A methionine on an exposed strand marked the middle of the binding site on the target, a bacterial ACT domain-containing protein. Both a strand and a helix of the 91-residue minibinder rested against it. All the structures and binding effects described here came from computational prediction, and none was measured at the bench.

Target sequence: MLVKQLSVFLENTPGRLYSVTSVLPENNVKIKALMLADTADFGVLRLIVDEPEKTLRILQENGYAAKITNAIAIEVCDSPFQQMQKILKLLSEKNINVEYMYAFSGETPGTALVVFRVDDLETAMEYLKRKKMTV

Starting binder sequence: GLEVTLLVAKDSEGKDKVFVLISHRGNAFFVFLPEELSDKILKEGKLSDEEIEKFLRFNAFVIEFNAMLLGMGKLIPKIYEKIRKALRNFN

In the starting model, the binder's third strand ran alongside the target strand carrying that methionine, M35. The binder's second helix lay across the target's sheet around A103 and reached toward target P80 and F81. Each round made a swap in the incumbent, the best design up to that point, and was judged against it.

## Round 1: F61→L

Binder F61, on the second helix, sat in a hydrophobic pocket lined by target V76, P80, F81, A103, A112 and V114. With leucine in its place, the design was predicted to bind more weakly, and the starting design remained the incumbent.

The model gave no reliable placement for the leucine, so its contacts could not be read. Leucine is also hydrophobic, but it is smaller and lacks the flat ring, and it probably filled this broad pocket less well.

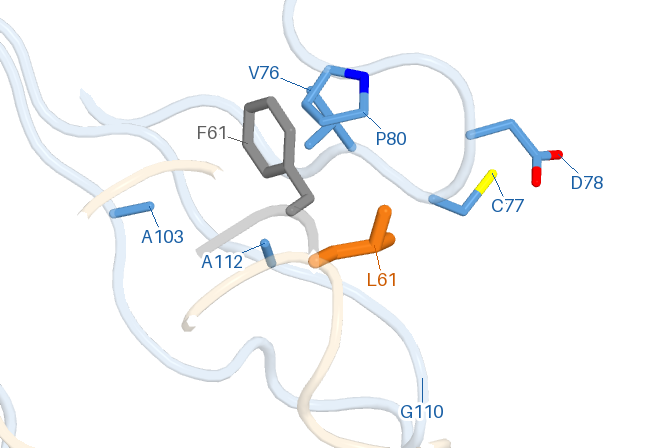
The F61→L swap near target V76, P80, A103 and A112, with the old side chain in gray, the new one in orange and target residues in blue. Only one of the repeated predictions is pictured each time, with dashes for its possible hydrogen bonds; the discussion ignores those that don't recur across predictions.

## Round 2: F30→Y

This swap added a hydroxyl to binder F30, a third-strand residue that lay against target I31, A33 and L34. Predicted binding was essentially unchanged, and the swap was not kept.

The tyrosine still touched target I31 and L34, though no longer A33, and its backbone formed a hydrogen bond with that of L34. Exchanging one large aromatic ring for another seems to have adjusted the fit without improving it.

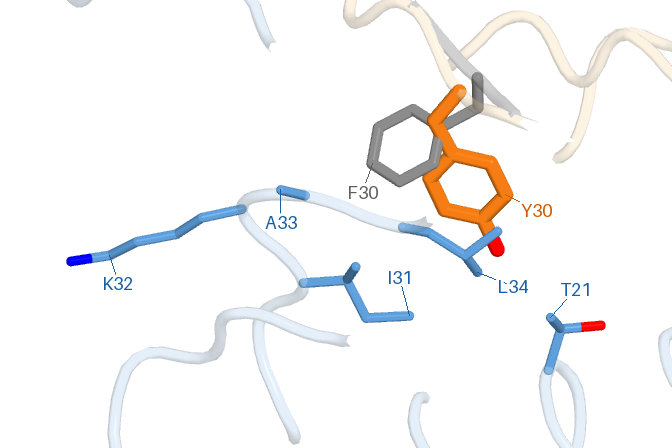
The F30→Y swap beside target I31, K32, A33 and L34.

## Round 3: N27→S

At the start of the third strand, binder N27 hydrogen-bonded to the backbone of target D38. Shortening it to serine brought neither a predicted gain nor a loss, so asparagine stayed.

The serine's position was too uncertain to assign contacts. Its hydroxyl could in principle bond to a backbone, but there was no telling whether it did so here.

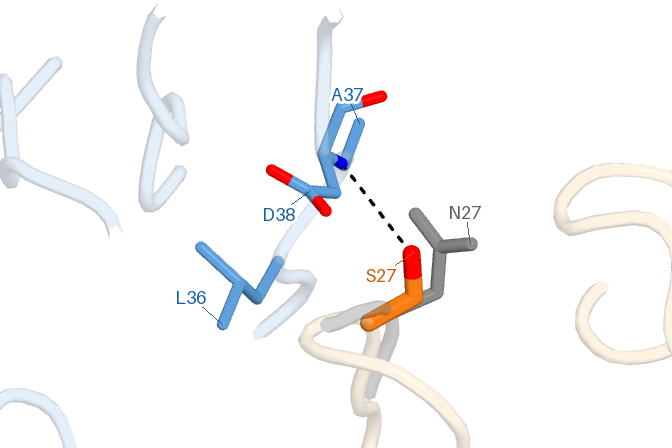
The N27→S swap with target L36, A37 and D38.

## Round 4: L69→F

Binder L69, late in the second helix, leaned on target Y102 and was replaced with phenylalanine. The variant was predicted to bind about as tightly as the incumbent and was set aside.

The ring lay against target Y100 and M101 instead. Elsewhere, binder F65 picked up target V114, while binder F29 lost touch with target M35. The larger hydrophobic group may simply have traded one set of contacts for another of similar worth.

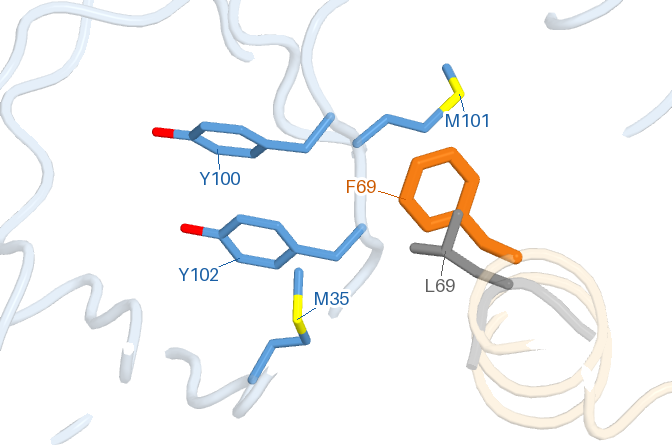
The L69→F swap among target M35, Y100, M101 and Y102.

## Round 5: N27→M

Methionine next replaced binder N27, removing the amide from the residue that had bonded to the backbone of target D38. The result was a comparable predicted binder, and the incumbent stood.

No dependable geometry emerged for the methionine. Since a small polar residue and a long nonpolar one fared alike, the asparagine's hydrogen bond probably counted for little in this background.

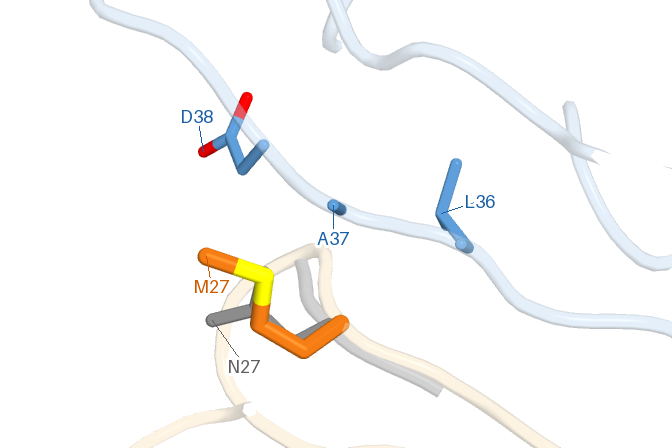
The N27→M swap alongside target L36, A37 and D38.

## Round 6: G26→E

Binder G26, in the loop leading into the third strand, used its backbone to hydrogen-bond with target R16. Changing it to glutamate left predicted binding about where it was, and glycine was retained.

An acid near an arginine might form a salt bridge, but the model did not settle on a pose that could support the idea. The contacts offered no explanation.

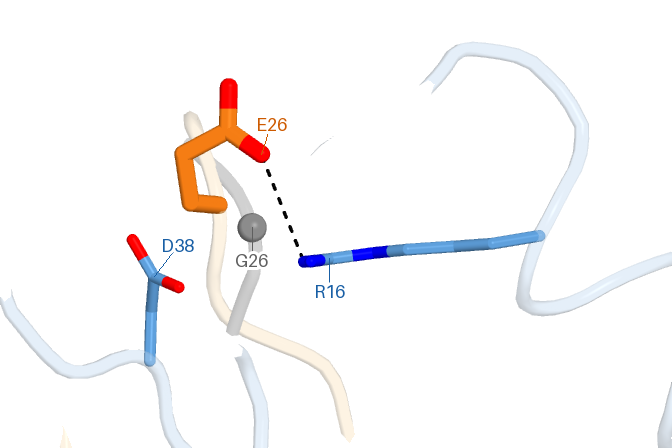
The G26→E swap near target R16 and D38.

## Round 7: S12→K

Binder S12, a loop residue resting against target K30, was exchanged for lysine. There was no appreciable predicted gain or loss, so the incumbent kept its serine.

The lysine could not be placed with confidence. This part of the target carried both the positive K30 and the negative D50, so an added positive charge may have had no clear advantage.

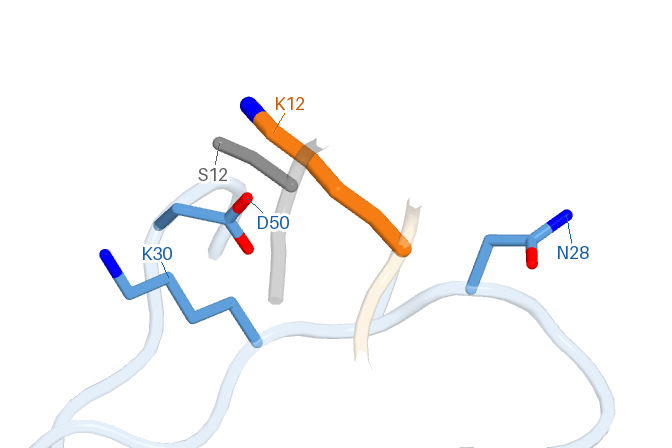
The S12→K swap with target N28, K30 and D50.

## Round 8: K17→Y

Binder K17, on the second strand, had made no consistent contact with the target. Replacing it with tyrosine produced a large predicted gain, and this variant became the incumbent.

The tyrosine lay against target K30 and hydrogen-bonded to the backbone of target I31. Binder S12 also acquired a hydrogen bond to target D50. Tyrosine suits a loop like this because its ring can cover the aliphatic stem of a lysine while its hydroxyl reaches exposed backbone. That combination probably anchored this edge of the interface, and removing a positive charge near target K30 may have helped too.

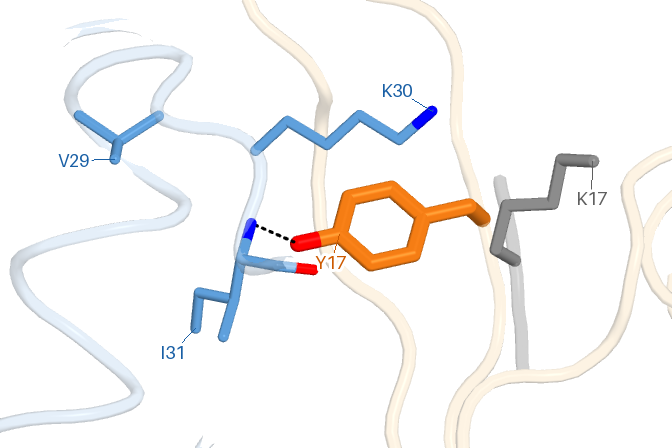
The K17→Y swap beside target V29, K30 and I31.

## Round 9: L69→Q

With Y17 now in the binder, glutamine replaced L69, the helix residue that touched target Y102. The design was predicted to bind far more tightly and took over as the incumbent.

The glutamine settled against target M101, and contacts grew along the helix: binder F61 reached target M84, binder F65 reached target V114, and binder M68 met target F81. Phenylalanine at position 69 had also produced contacts with target M101 and V114, to no benefit, so those alone were unlikely to be the cause. More plausibly, a flexible polar residue at the rim let the whole helix seat better. No hydrogen bond from the glutamine to the target was seen.

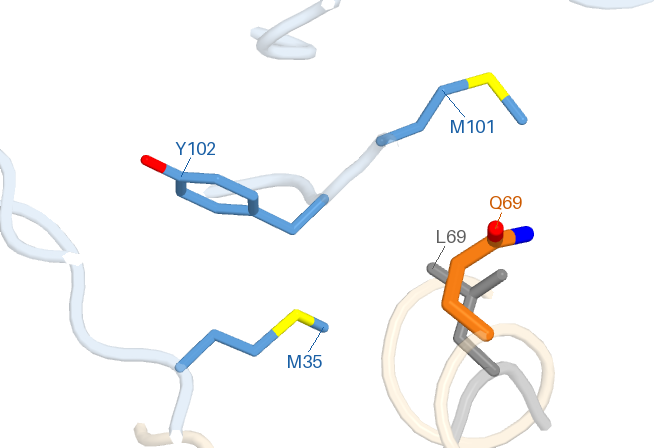
The L69→Q swap near target M35, M101 and Y102.

## Round 10: F30→A

In the incumbent carrying Y17 and Q69, binder F30 covered target I31, K32, A33 and L34 and shared a backbone hydrogen bond with L34. Cutting it back to alanine made a better predicted binder, and the swap was carried forward.

Alanine preserved both the backbone bond and the packing with target L34. Binder F32, next along the same face of the strand, left target S105 and took up target I31, K32 and A33. The likely reading was that a small residue kept the strands paired while making room for the neighbouring ring, which neither phenylalanine nor tyrosine at position 30 would have done.

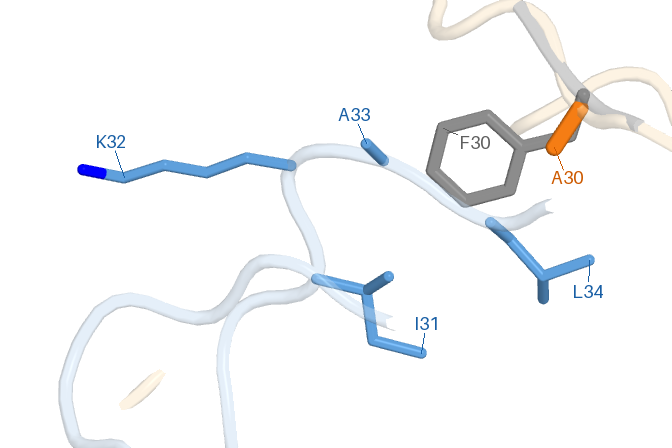
The F30→A swap with target I31, K32, A33 and L34.

## Round 11: A9→M

Binder A9, on the first strand, touched target P25 and was lengthened to methionine. Predicted binding hardly moved, and alanine stayed.

The methionine reached target T21, L24 and I31 as well as P25, and binder F19 gained a contact with target L34. The extra packing may have been offset by the cost of ordering a flexible side chain, but the contacts themselves did not explain the flat result.

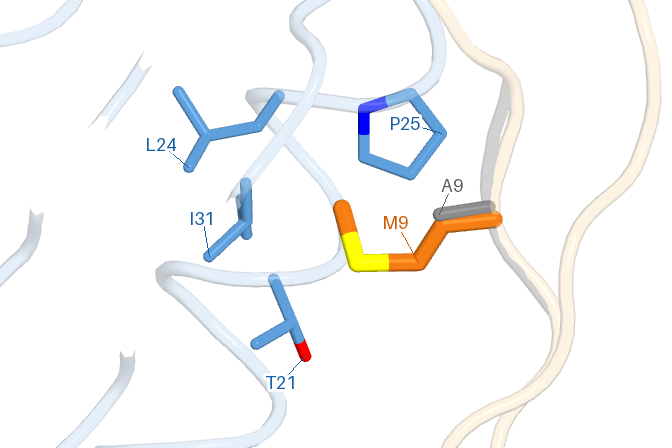
The A9→M swap among target T21, L24, P25 and I31.

## Round 12: F32→P

Proline replaced binder F32, the third-strand ring now lying over target I31, K32 and A33. The variant was predicted to bind about as well as the incumbent and was not adopted.

The proline only grazed target I31 and K32, and binder S12 lost its backbone hydrogen bond with target N28. Why these losses were tolerated was unclear. They did qualify the reading of round 10: if the F32 ring was dispensable, the predicted gain from F30→A may have owed more to relieving crowding than to that ring's new contacts.

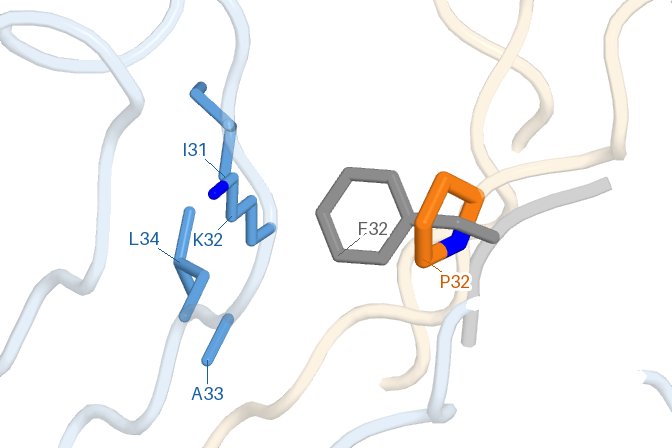
The F32→P swap alongside target I31, K32, A33 and L34.

## Round 13: F58→D

Binder F58, on the second helix, rested on the target loop at P109 and G110. Swapping it for aspartate gave an equivalent predicted binder, which left the incumbent in place.

The aspartate still touched target P109 but no longer G110. Tolerance of so different a side chain suggested a partly exposed position, where a charge could stay hydrated and the ring had contributed little.

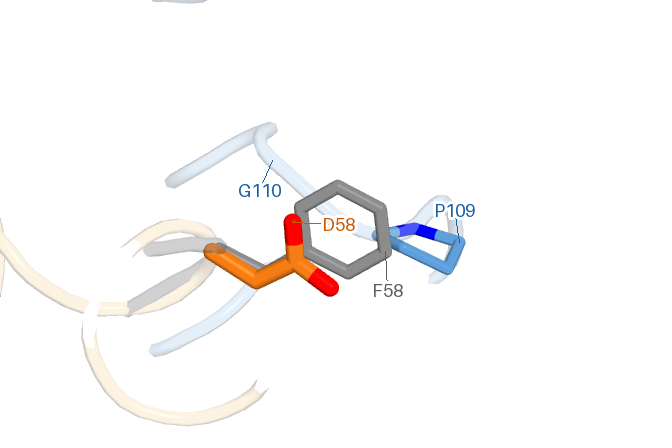
The F58→D swap beside target P109 and G110.

## Round 14: S12→E

By now binder S12 made a backbone-to-backbone hydrogen bond with target N28 and another hydrogen bond with target D50. Glutamate at this position made no real difference to predicted binding, and serine was kept.

Both bonds disappeared, and the new carboxylate sat close to the like charge of target D50. Binder Y17 also lost a hydrogen bond to the backbone of target V29, while binder K10 gained a contact with target P25. These mostly unfavorable changes did not account for the outcome, although water around an exposed loop might have softened them.

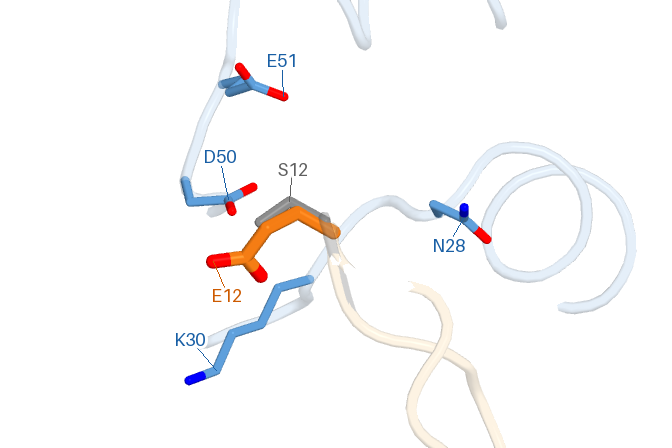
The S12→E swap near target N28, K30, D50 and E51.

## Round 15: F61→P

Proline was substituted for binder F61, whose pocket now comprised target V76, P80, F81, M84, A103, A112 and V114. The outcome was a predicted loss, and the incumbent held.

Of that pocket, proline touched only target P80, though binder F65 gained a contact with target A103. Proline lacks a backbone amide hydrogen and may have strained the helix. Since helix-friendly leucine had also made a poorer predicted binder, the simplest shared explanation was an underfilled pocket.

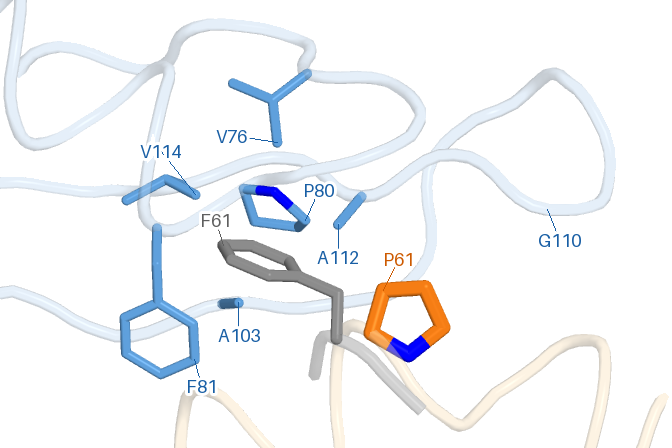
The F61→P swap among target V76, P80, F81, A103, A112 and V114.

## Round 16: E64→R

Binder E64, on the second helix, only brushed target F81. Reversing its charge with arginine left the design level with the incumbent in predicted binding, so the swap was not taken up.

The arginine lay more fully against target F81, as its long chain and flat charged tip often do with aromatic rings. The contact was probably too peripheral to add much.

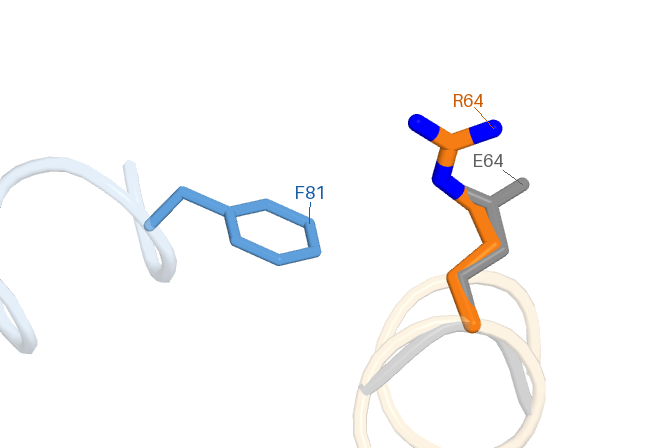
The E64→R swap beside target F81.

## The final design

The best design overall carried K17→Y + F30→A + L69→Q. It was predicted to bind far more tightly than the starting design, and its interface was modelled with confidence.

Final binder sequence: GLEVTLLVAKDSEGKDYVFVLISHRGNAFAVFLPEELSDKILKEGKLSDEEIEKFLRFNAFVIEFNAMQLGMGKLIPKIYEKIRKALRNFN

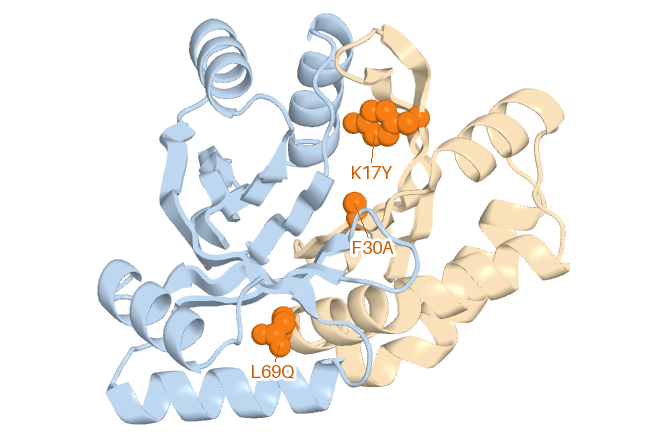
The whole final complex, with the target in pale blue, the binder in pale orange and the side chains that differ from the start as orange spheres.

## What the target wanted from a binder

The predictions favored a large aromatic side chain at binder position 61, filling the pocket between the target's sheet and its P80, F81 and M84. Leucine and proline were the residues to avoid there. Binder V62, F65, M68 and L70 extended the hydrophobic surface, while binder N59 and N66 hydrogen-bonded to target S105 and the backbone of target A103, respectively, although none of these was varied. At binder position 69, polar glutamine was preferred to leucine, and extra hydrophobic bulk offered nothing.

Along the target's exposed strand, the models favored backbone pairing of binder A28 and A30 with target L36 and L34, with a small side chain at position 30 in preference to a ring. At binder position 17 they favored tyrosine, which could lie against target K30 and bond to the backbone of target V29 and I31. The swaps tried at binder positions 9, 12, 26, 27, 32, 58 and 64 changed little, even when they added contacts. The strongest predicted binding came with a filled aromatic pocket, a polar residue at the helix rim, uncrowded strand pairing and a tyrosine holding the adjacent target loop.